Residue replacements in a minibinder for a DUF3806 protein

The target is a DUF3806 domain-containing protein from Gammaproteobacteria.

Target sequence: MIRFIAPILISLLTIQSALAEKEWPQVSDMKWTERRQLDSQREWVEDLSKEKLGQNIRQTSDDLEALQRIIHKGLIKQDQSYQLQSLGVVLGDLFVKELGLEWRIYEDEKGRSRATCAPNTQECLFPITMLSRRMEVGLMPDVNKIYSEASDMIKPHLPALPYEAKPK

Starting binder sequence: SLEDEARRILADAVRDRPFDLDNGNPRPLQREFVRILRAELARRGIRLSRAAIERIAGEAALEYLEENGYDPDPRR

This is the structural model for those sequences.
């Protein structure tokens, strides 16, 4: 009886220790397949914008206008969730380029999400569904407003700018 | 306006009720809210277009998700 109790207690302590070691949230690098999916979704939006708008996606603030035009013209149907989420990839690329965020995987109790995160932090934006969540219920999101508000929220968590060289 | 009244009616009808959040997907919640809102409007003799009902239900679904940790603007 004592012999069986001791192994059971050790097993229970090991399980509890493993669960206690898992602290949410966790931010990790994207796997190769996740990056490929991101690239495929980006390319799809680039092709859509070029074909339907005559406008190139350039990873500049002009892309916000292209996204708004795609939304306004109804080029993606409300039930095309994957394609709607692809708009969020273009939005996330702007967060990366303009704010220095990084594409990462954010995981918590609710699940695993693609995110753009401030470097070396667990502070993230979730651009993939910023537009699609609204569009899936028939709303027309204001792209500039969404981008500006999200940028303002994450800016306090960005690293300080590199030391600025004084003019000589 | 009738749309403002409908928003209030729906907000009251869904307050304190549990719904399946579907990991933040707003569309199933919107469908449920459409059914609820149509029943409430019918009881009161209020007529709104299908588009208006769907829009009001979509707004409420997003608010419900936000209150439960699915913020669409800065997070999921």
């Amino acid at each position: 009886m004592i012999r069986f109790i001791a192994p059971i207690l050790i097993s229970l302590l090991t399980i509890q220790s493993a669960l206690a070691e898992k602290e949410w949230p966790q931010v990790s690098d994207m796997k190769w397949t996740e990056r490929r999916q991101l690239d495929s979704q980006r390319e799809w939006v680039e092709d859509l914008s070029k074909e339907k708008l005559g406008q190139n996606i350039r990873q500049t603030s002009d892309d916000l206008e292209a996204l708004q035009r795609i939304i306004h013209k109804g080029l993606i149907k409300q039930d095309q969730s994957y394609q709607l989420q692809s708009l969020g990839v273009v939005l996330g690329d702007l967060f990366v380029k303009e704010l220095g965020l990084e594409w990462r995987i954010y995981e918590d109790e609710k699940g695993r999400s693609r995110a753009t995160c401030a470097p070396n932090t667990q502070e993230c934006l979730f651009p993939i569904t910023m537009l699609s969540r609204r569009m899936e219920v028939g709303l027309m999101p204001d792209v500039n407003k969404i981008y500006s508000e999200a940028s303002d929220m994450i800016k306090p968590h960005l690293p300080a700018l590199p030391y600025e060289a004084k003019p000589k | 306006s009738l749309e403002d009244e409908a928003r209030r009616i729906l907000a009251d009808a869904v307050r304190d009720r549990p719904f399946d959040l579907d990991n933040g997907n707003p569309r199933p919640l919107q469908r449920e809210f459409v059914r609820i809102l149509r029943a409430e409007l019918a009881r009161r003799g209020i007529r709104l277009s299908r588009a208006a009902i769907e829009r009001i239900a979509g707004e409420a679904a997003l608010e419900y998700l936000e209150e439960n940790g699915y913020d669409p603007d800065p997070r999921r």

All structures and binding effects described here are computed predictions, not measurements.

(1) Would dropping the binder replacement R75E mean missing a better design? Prediction: No, it fares about the same. Neither arginine nor glutamate at this loop position gives a reliable placement on the target. The starting design remains the reference, meaning the best design so far, on which each mutant is built.

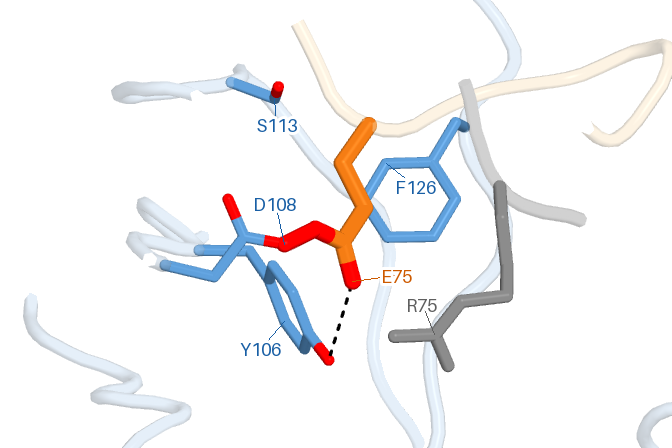
R75E near target Y106, D108, S113 and F126, with the old binder laid onto the new pose, the old side chain gray, the new one orange and target residues blue. The close-ups each come from a single predicted structure, whose polar contacts are dashed; the discussion ignores those that don't recur across predictions.

(2) Does the P72E mutant hold onto the target as well as the reference? Prediction: Yes, and far better. The binder now settles into a defined pose. In its C-terminal loop, E72 makes a backbone hydrogen bond to target T129 and a salt bridge with target R134. Proline has neither a backbone NH nor a charge, which may explain the difference. This mutant becomes the reference.

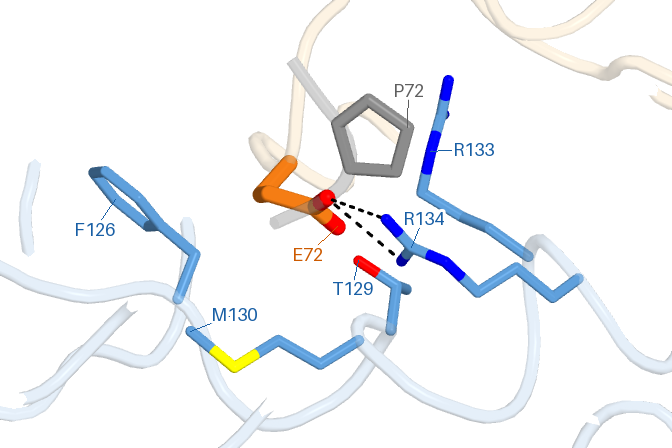
P72E with target F126, T129, M130, R133 and R134.

(3) Which way does affinity move with P74Q? Prediction: Downward. Binder P74 rests against target T129, whereas glutamine only grazes target F126. Losing that packing, or the stiffness proline gives the loop, may be the cost. Proline stays.

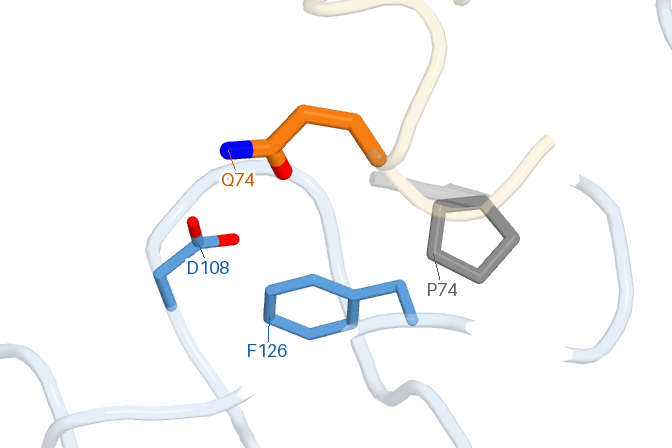
P74Q near target D108 and F126, with the old binder laid onto the new pose.

(4) Tighter or looser binding after G58A/D73F? Prediction: Much tighter. In the binder's third helix, G58 hardly reaches target V137, while alanine packs against target V137 and L139. In the loop, D73 hydrogen-bonds to target S113 and touches target F126; phenylalanine instead meets the target's helical residues M130, I146, A150 and M153.

The pose shifts: binder E72 gains hydrogen bonds with target F126 and T129, and binder P26 meets target R133, while binder Q30, R55 and E59 lose contacts at target V137 or L139. Burying nonpolar surface probably helps, though neither replacement can be credited alone. Both enter the reference.

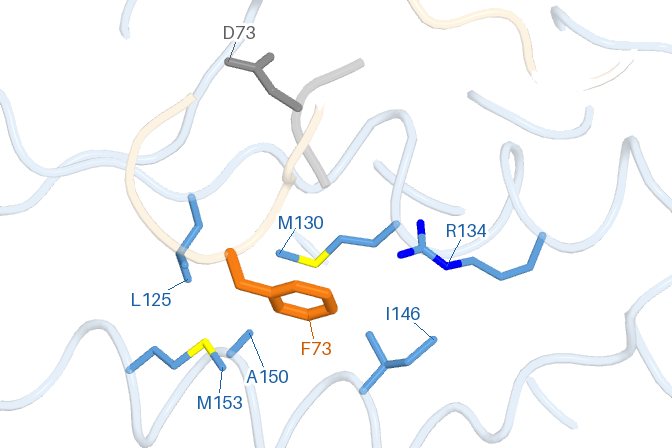
D73F near target M130, I146, A150 and M153, with the old binder laid onto the new pose.

(5) Would R27M/L62Y outcompete the reference for the target? Prediction: No, it would plausibly lose by a wide margin. In the reference, R27 in the binder's second helix lies against target E136, and L62 in its third helix fits against target R133, R134 and V137. The mutant has no dependable pose, so contacts cannot show which replacement is responsible. Neither is kept.

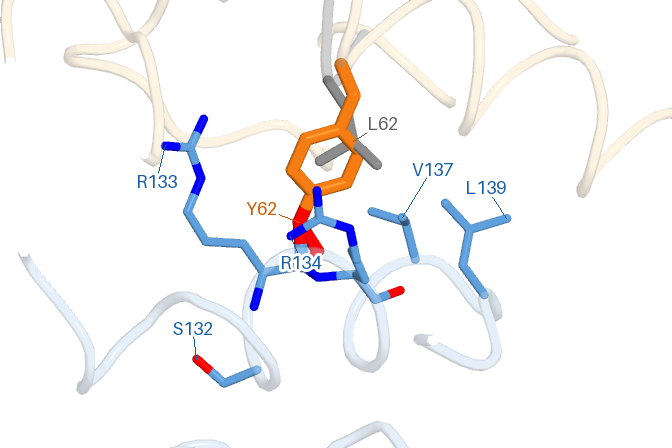
L62Y with target S132, R133, R134, V137 and L139.

(6) Is Q30H expected to enhance or reduce affinity? Prediction: To reduce it. Glutamine and histidine both touch target V137 from the binder's second helix, so the local contact does not explain the result. Elsewhere, binder G24 loses its backbone hydrogen bond to target R133, and binder E72 loses its packing with target F126 and hydrogen bond to target T129, suggesting an indirect effect. The reference stands.

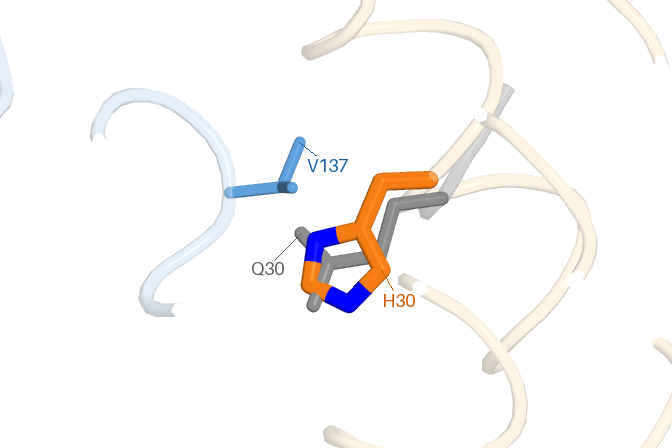
Q30H beside target V137.

(7) Would leaving N25H off the panel mean missing a better binder? Prediction: No, binding declines. Binder loop residue N25 only brushes target E136, and histidine finds no lasting partner. The pose shifts, adding contacts that include a salt bridge from binder R75 to target D108. However, binder G24 and E72 lose hydrogen bonds to target R133, F126 and T129, which may matter more. N25 stays.

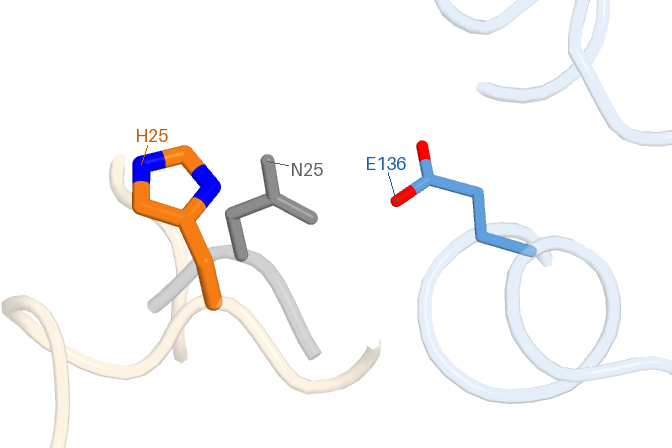
N25H beside target E136.

(8) Does the F73L mutant still grip the target as well as before? Prediction: No, far less well. Binder F73 spans target M130, I146, A150 and M153, whereas leucine leaves that patch and only skims target F126. Binder G24 also loses its hydrogen bond to target R133. Hydrophobicity alone seems insufficient here, and the ring's reach and flat shape probably count. F73 stays.

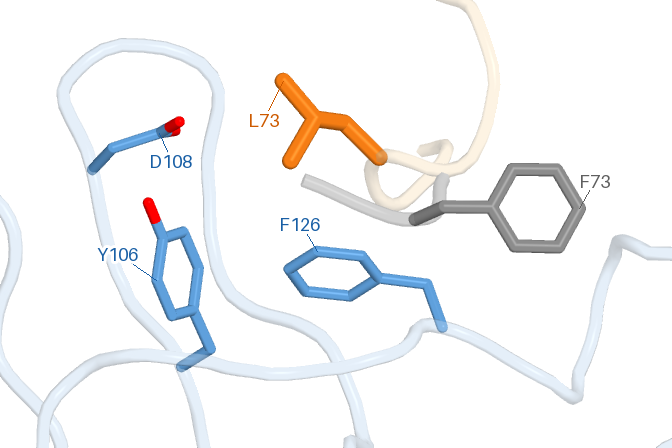
F73L near target Y106, D108 and F126, with the old binder laid onto the new pose.

(9) In which direction does D71S move affinity? Prediction: Upward. Aspartate and serine both make only glancing contact with target F126, and binder F73 loses its contact with target I146, so the contacts do not explain the gain. A small, uncharged residue may simply suit this loop better. D71S joins the reference.

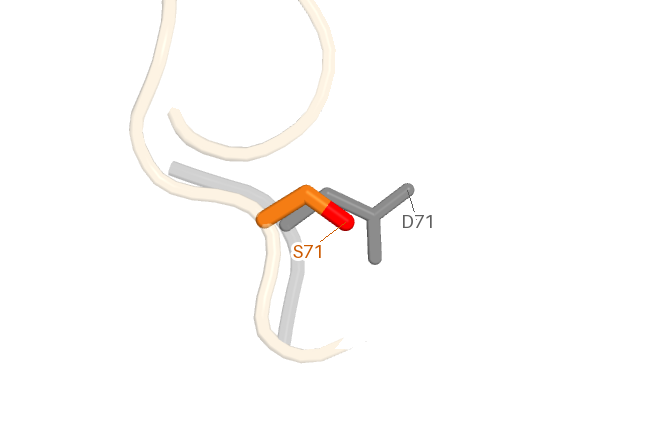
D71S, with no target residue close enough to be drawn.

(10) Is binding tighter or looser after E72Y? Prediction: Much looser. Binder E72 pairs backbone to backbone with target F126, hydrogen-bonds to target T129 and forms salt bridges with target R133 and R134. Tyrosine merely lies against target M130 and R134. A neutral ring apparently cannot replace a carboxylate beside these arginines, even with a new salt bridge from binder E66 to target R134. E72 stays.

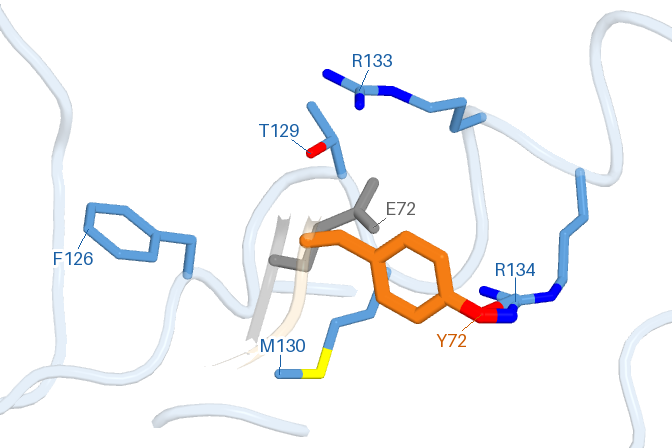
E72Y with target F126, T129, M130, R133 and R134.

(11) Would L62Y alone outcompete the reference? Prediction: No, it would plausibly lose heavily. Leucine nestles against target R133, R134 and V137, but with tyrosine the binder again has no reliable placement, perhaps because the larger ring does not fit. This replacement could account for the result of mutant 5, leaving the effect of R27M unknown. L62 stays.

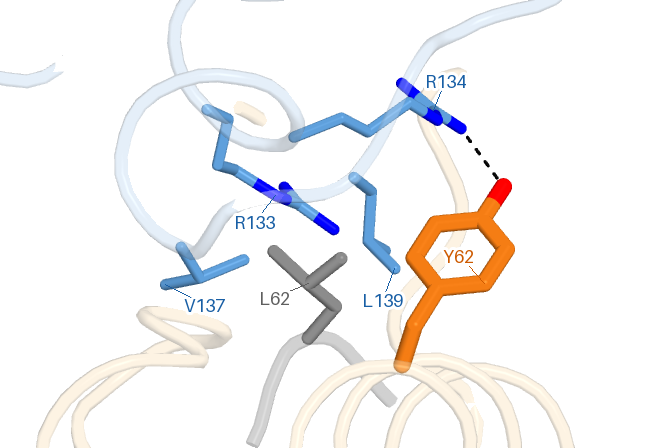
L62Y with target R133, R134, V137 and L139.

(12) Should F73Y be expected to raise or lower affinity? Prediction: To lower it. Tyrosine keeps phenylalanine's contacts with target A150 and M153 but loses target M130. Its ring stays on the patch, unlike leucine, yet the hydroxyl may be poorly suited to these nonpolar surroundings. The reference is unchanged.

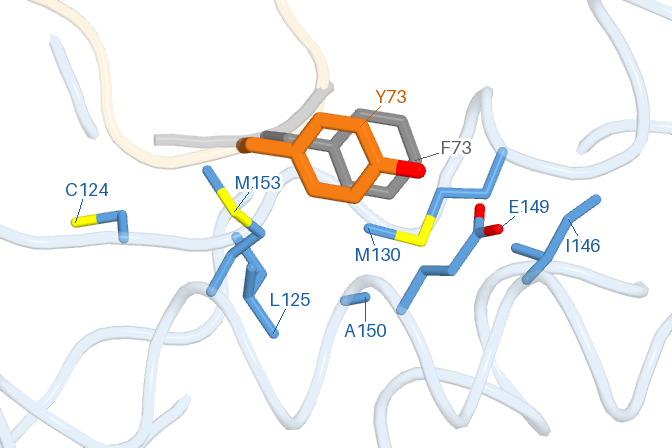
F73Y with target M130, I146, E149, A150 and M153.

(13) Would skipping P74W mean overlooking a better binder? Prediction: No, binding falls sharply. In the current pose, binder P74 fits against target L125, M153 and I154. Tryptophan retains only target M153, and binder G24 loses its hydrogen bond to target R133. The bulky ring may disturb how the loop sits. The replacement is discarded.

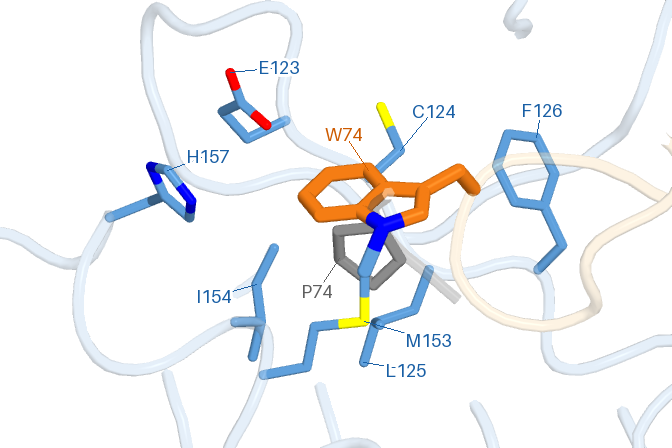
P74W with target L125, F126, M153, I154 and H157.

(14) Does R35E/E72P hold the target as well as the reference does? Prediction: No, far less well. Position 35, in the binder's second helix, has no stable target contact with either residue. Proline at 72 gives up glutamate's hydrogen bonds and salt bridges and touches only target M130, while binder G24, F73 and P74 also lose contacts. Mutant 2 points to E72P as the likely cause, although R35E is not tested alone. Neither is kept.

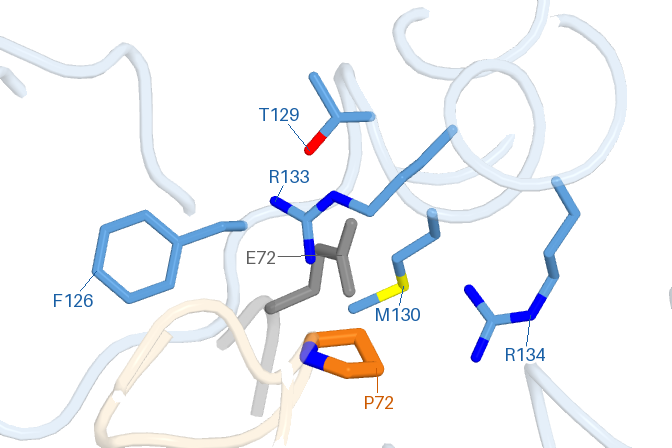
E72P with target F126, T129, M130, R133 and R134.

(15) Where does affinity go with Q30H/E66D/P74N? Prediction: Upward. Binder H30 keeps glutamine's contact with target V137, and position 66 in the third helix has no steady partner before or after. Binder N74 only grazes target M153, giving up proline's packing, while binder R27 gains a hydrogen bond to the backbone of target Q78. These contacts do not clearly explain the gain, and no single replacement can be credited, especially as Q30H alone fares worse in an earlier background. All three are kept.

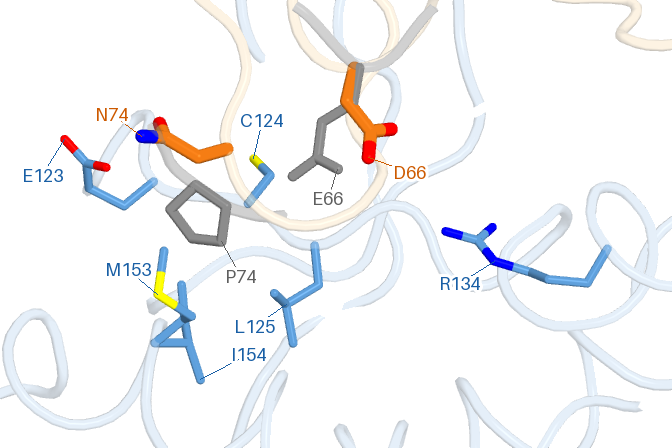
P74N and E66D with target L125, R134, M153 and I154.

The best design overall is mutant 15, which carries Q30H/G58A/E66D/D71S/P72E/D73F/P74N. It has a confidently modelled interface and is predicted to bind far better than the starting design.

Final binder sequence: SLEDEARRILADAVRDRPFDLDNGNPRPLHREFVRILRAELARRGIRLSRAAIERIAAEAALEYLDENGYSEFNRR

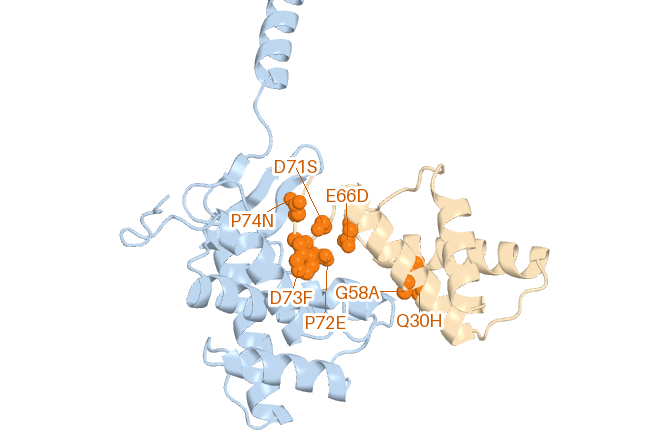
The final complex, with the target pale blue, the binder pale orange and side chains that differ from the start as orange spheres.

What does this target want from a binder? The predictions favor a loop that places a charged anchor next to a nonpolar one. Glutamate at binder position 72 pairs with target R133 and R134 and hydrogen-bonds with target F126 and T129. Phenylalanine at 73 covers target M130, I146 and A150. Beside them, serine is preferred to aspartate at 71.

On the binder's third helix, the favored design has compact nonpolar side chains: L62 against target R133, R134 and V137, and A58, introduced only together with F73, against target V137 and L139. Backbone hydrogen bonds from binder G24 and Y70 to target R133 add support, as does packing by binder P26, R27, H30 and R75.

The predictions argue against proline or tyrosine at binder position 72, leucine or tyrosine at 73, tyrosine at 62, histidine at 25, and glutamine or tryptophan at 74. Binder H30, D66 and N74 are supported only as a set.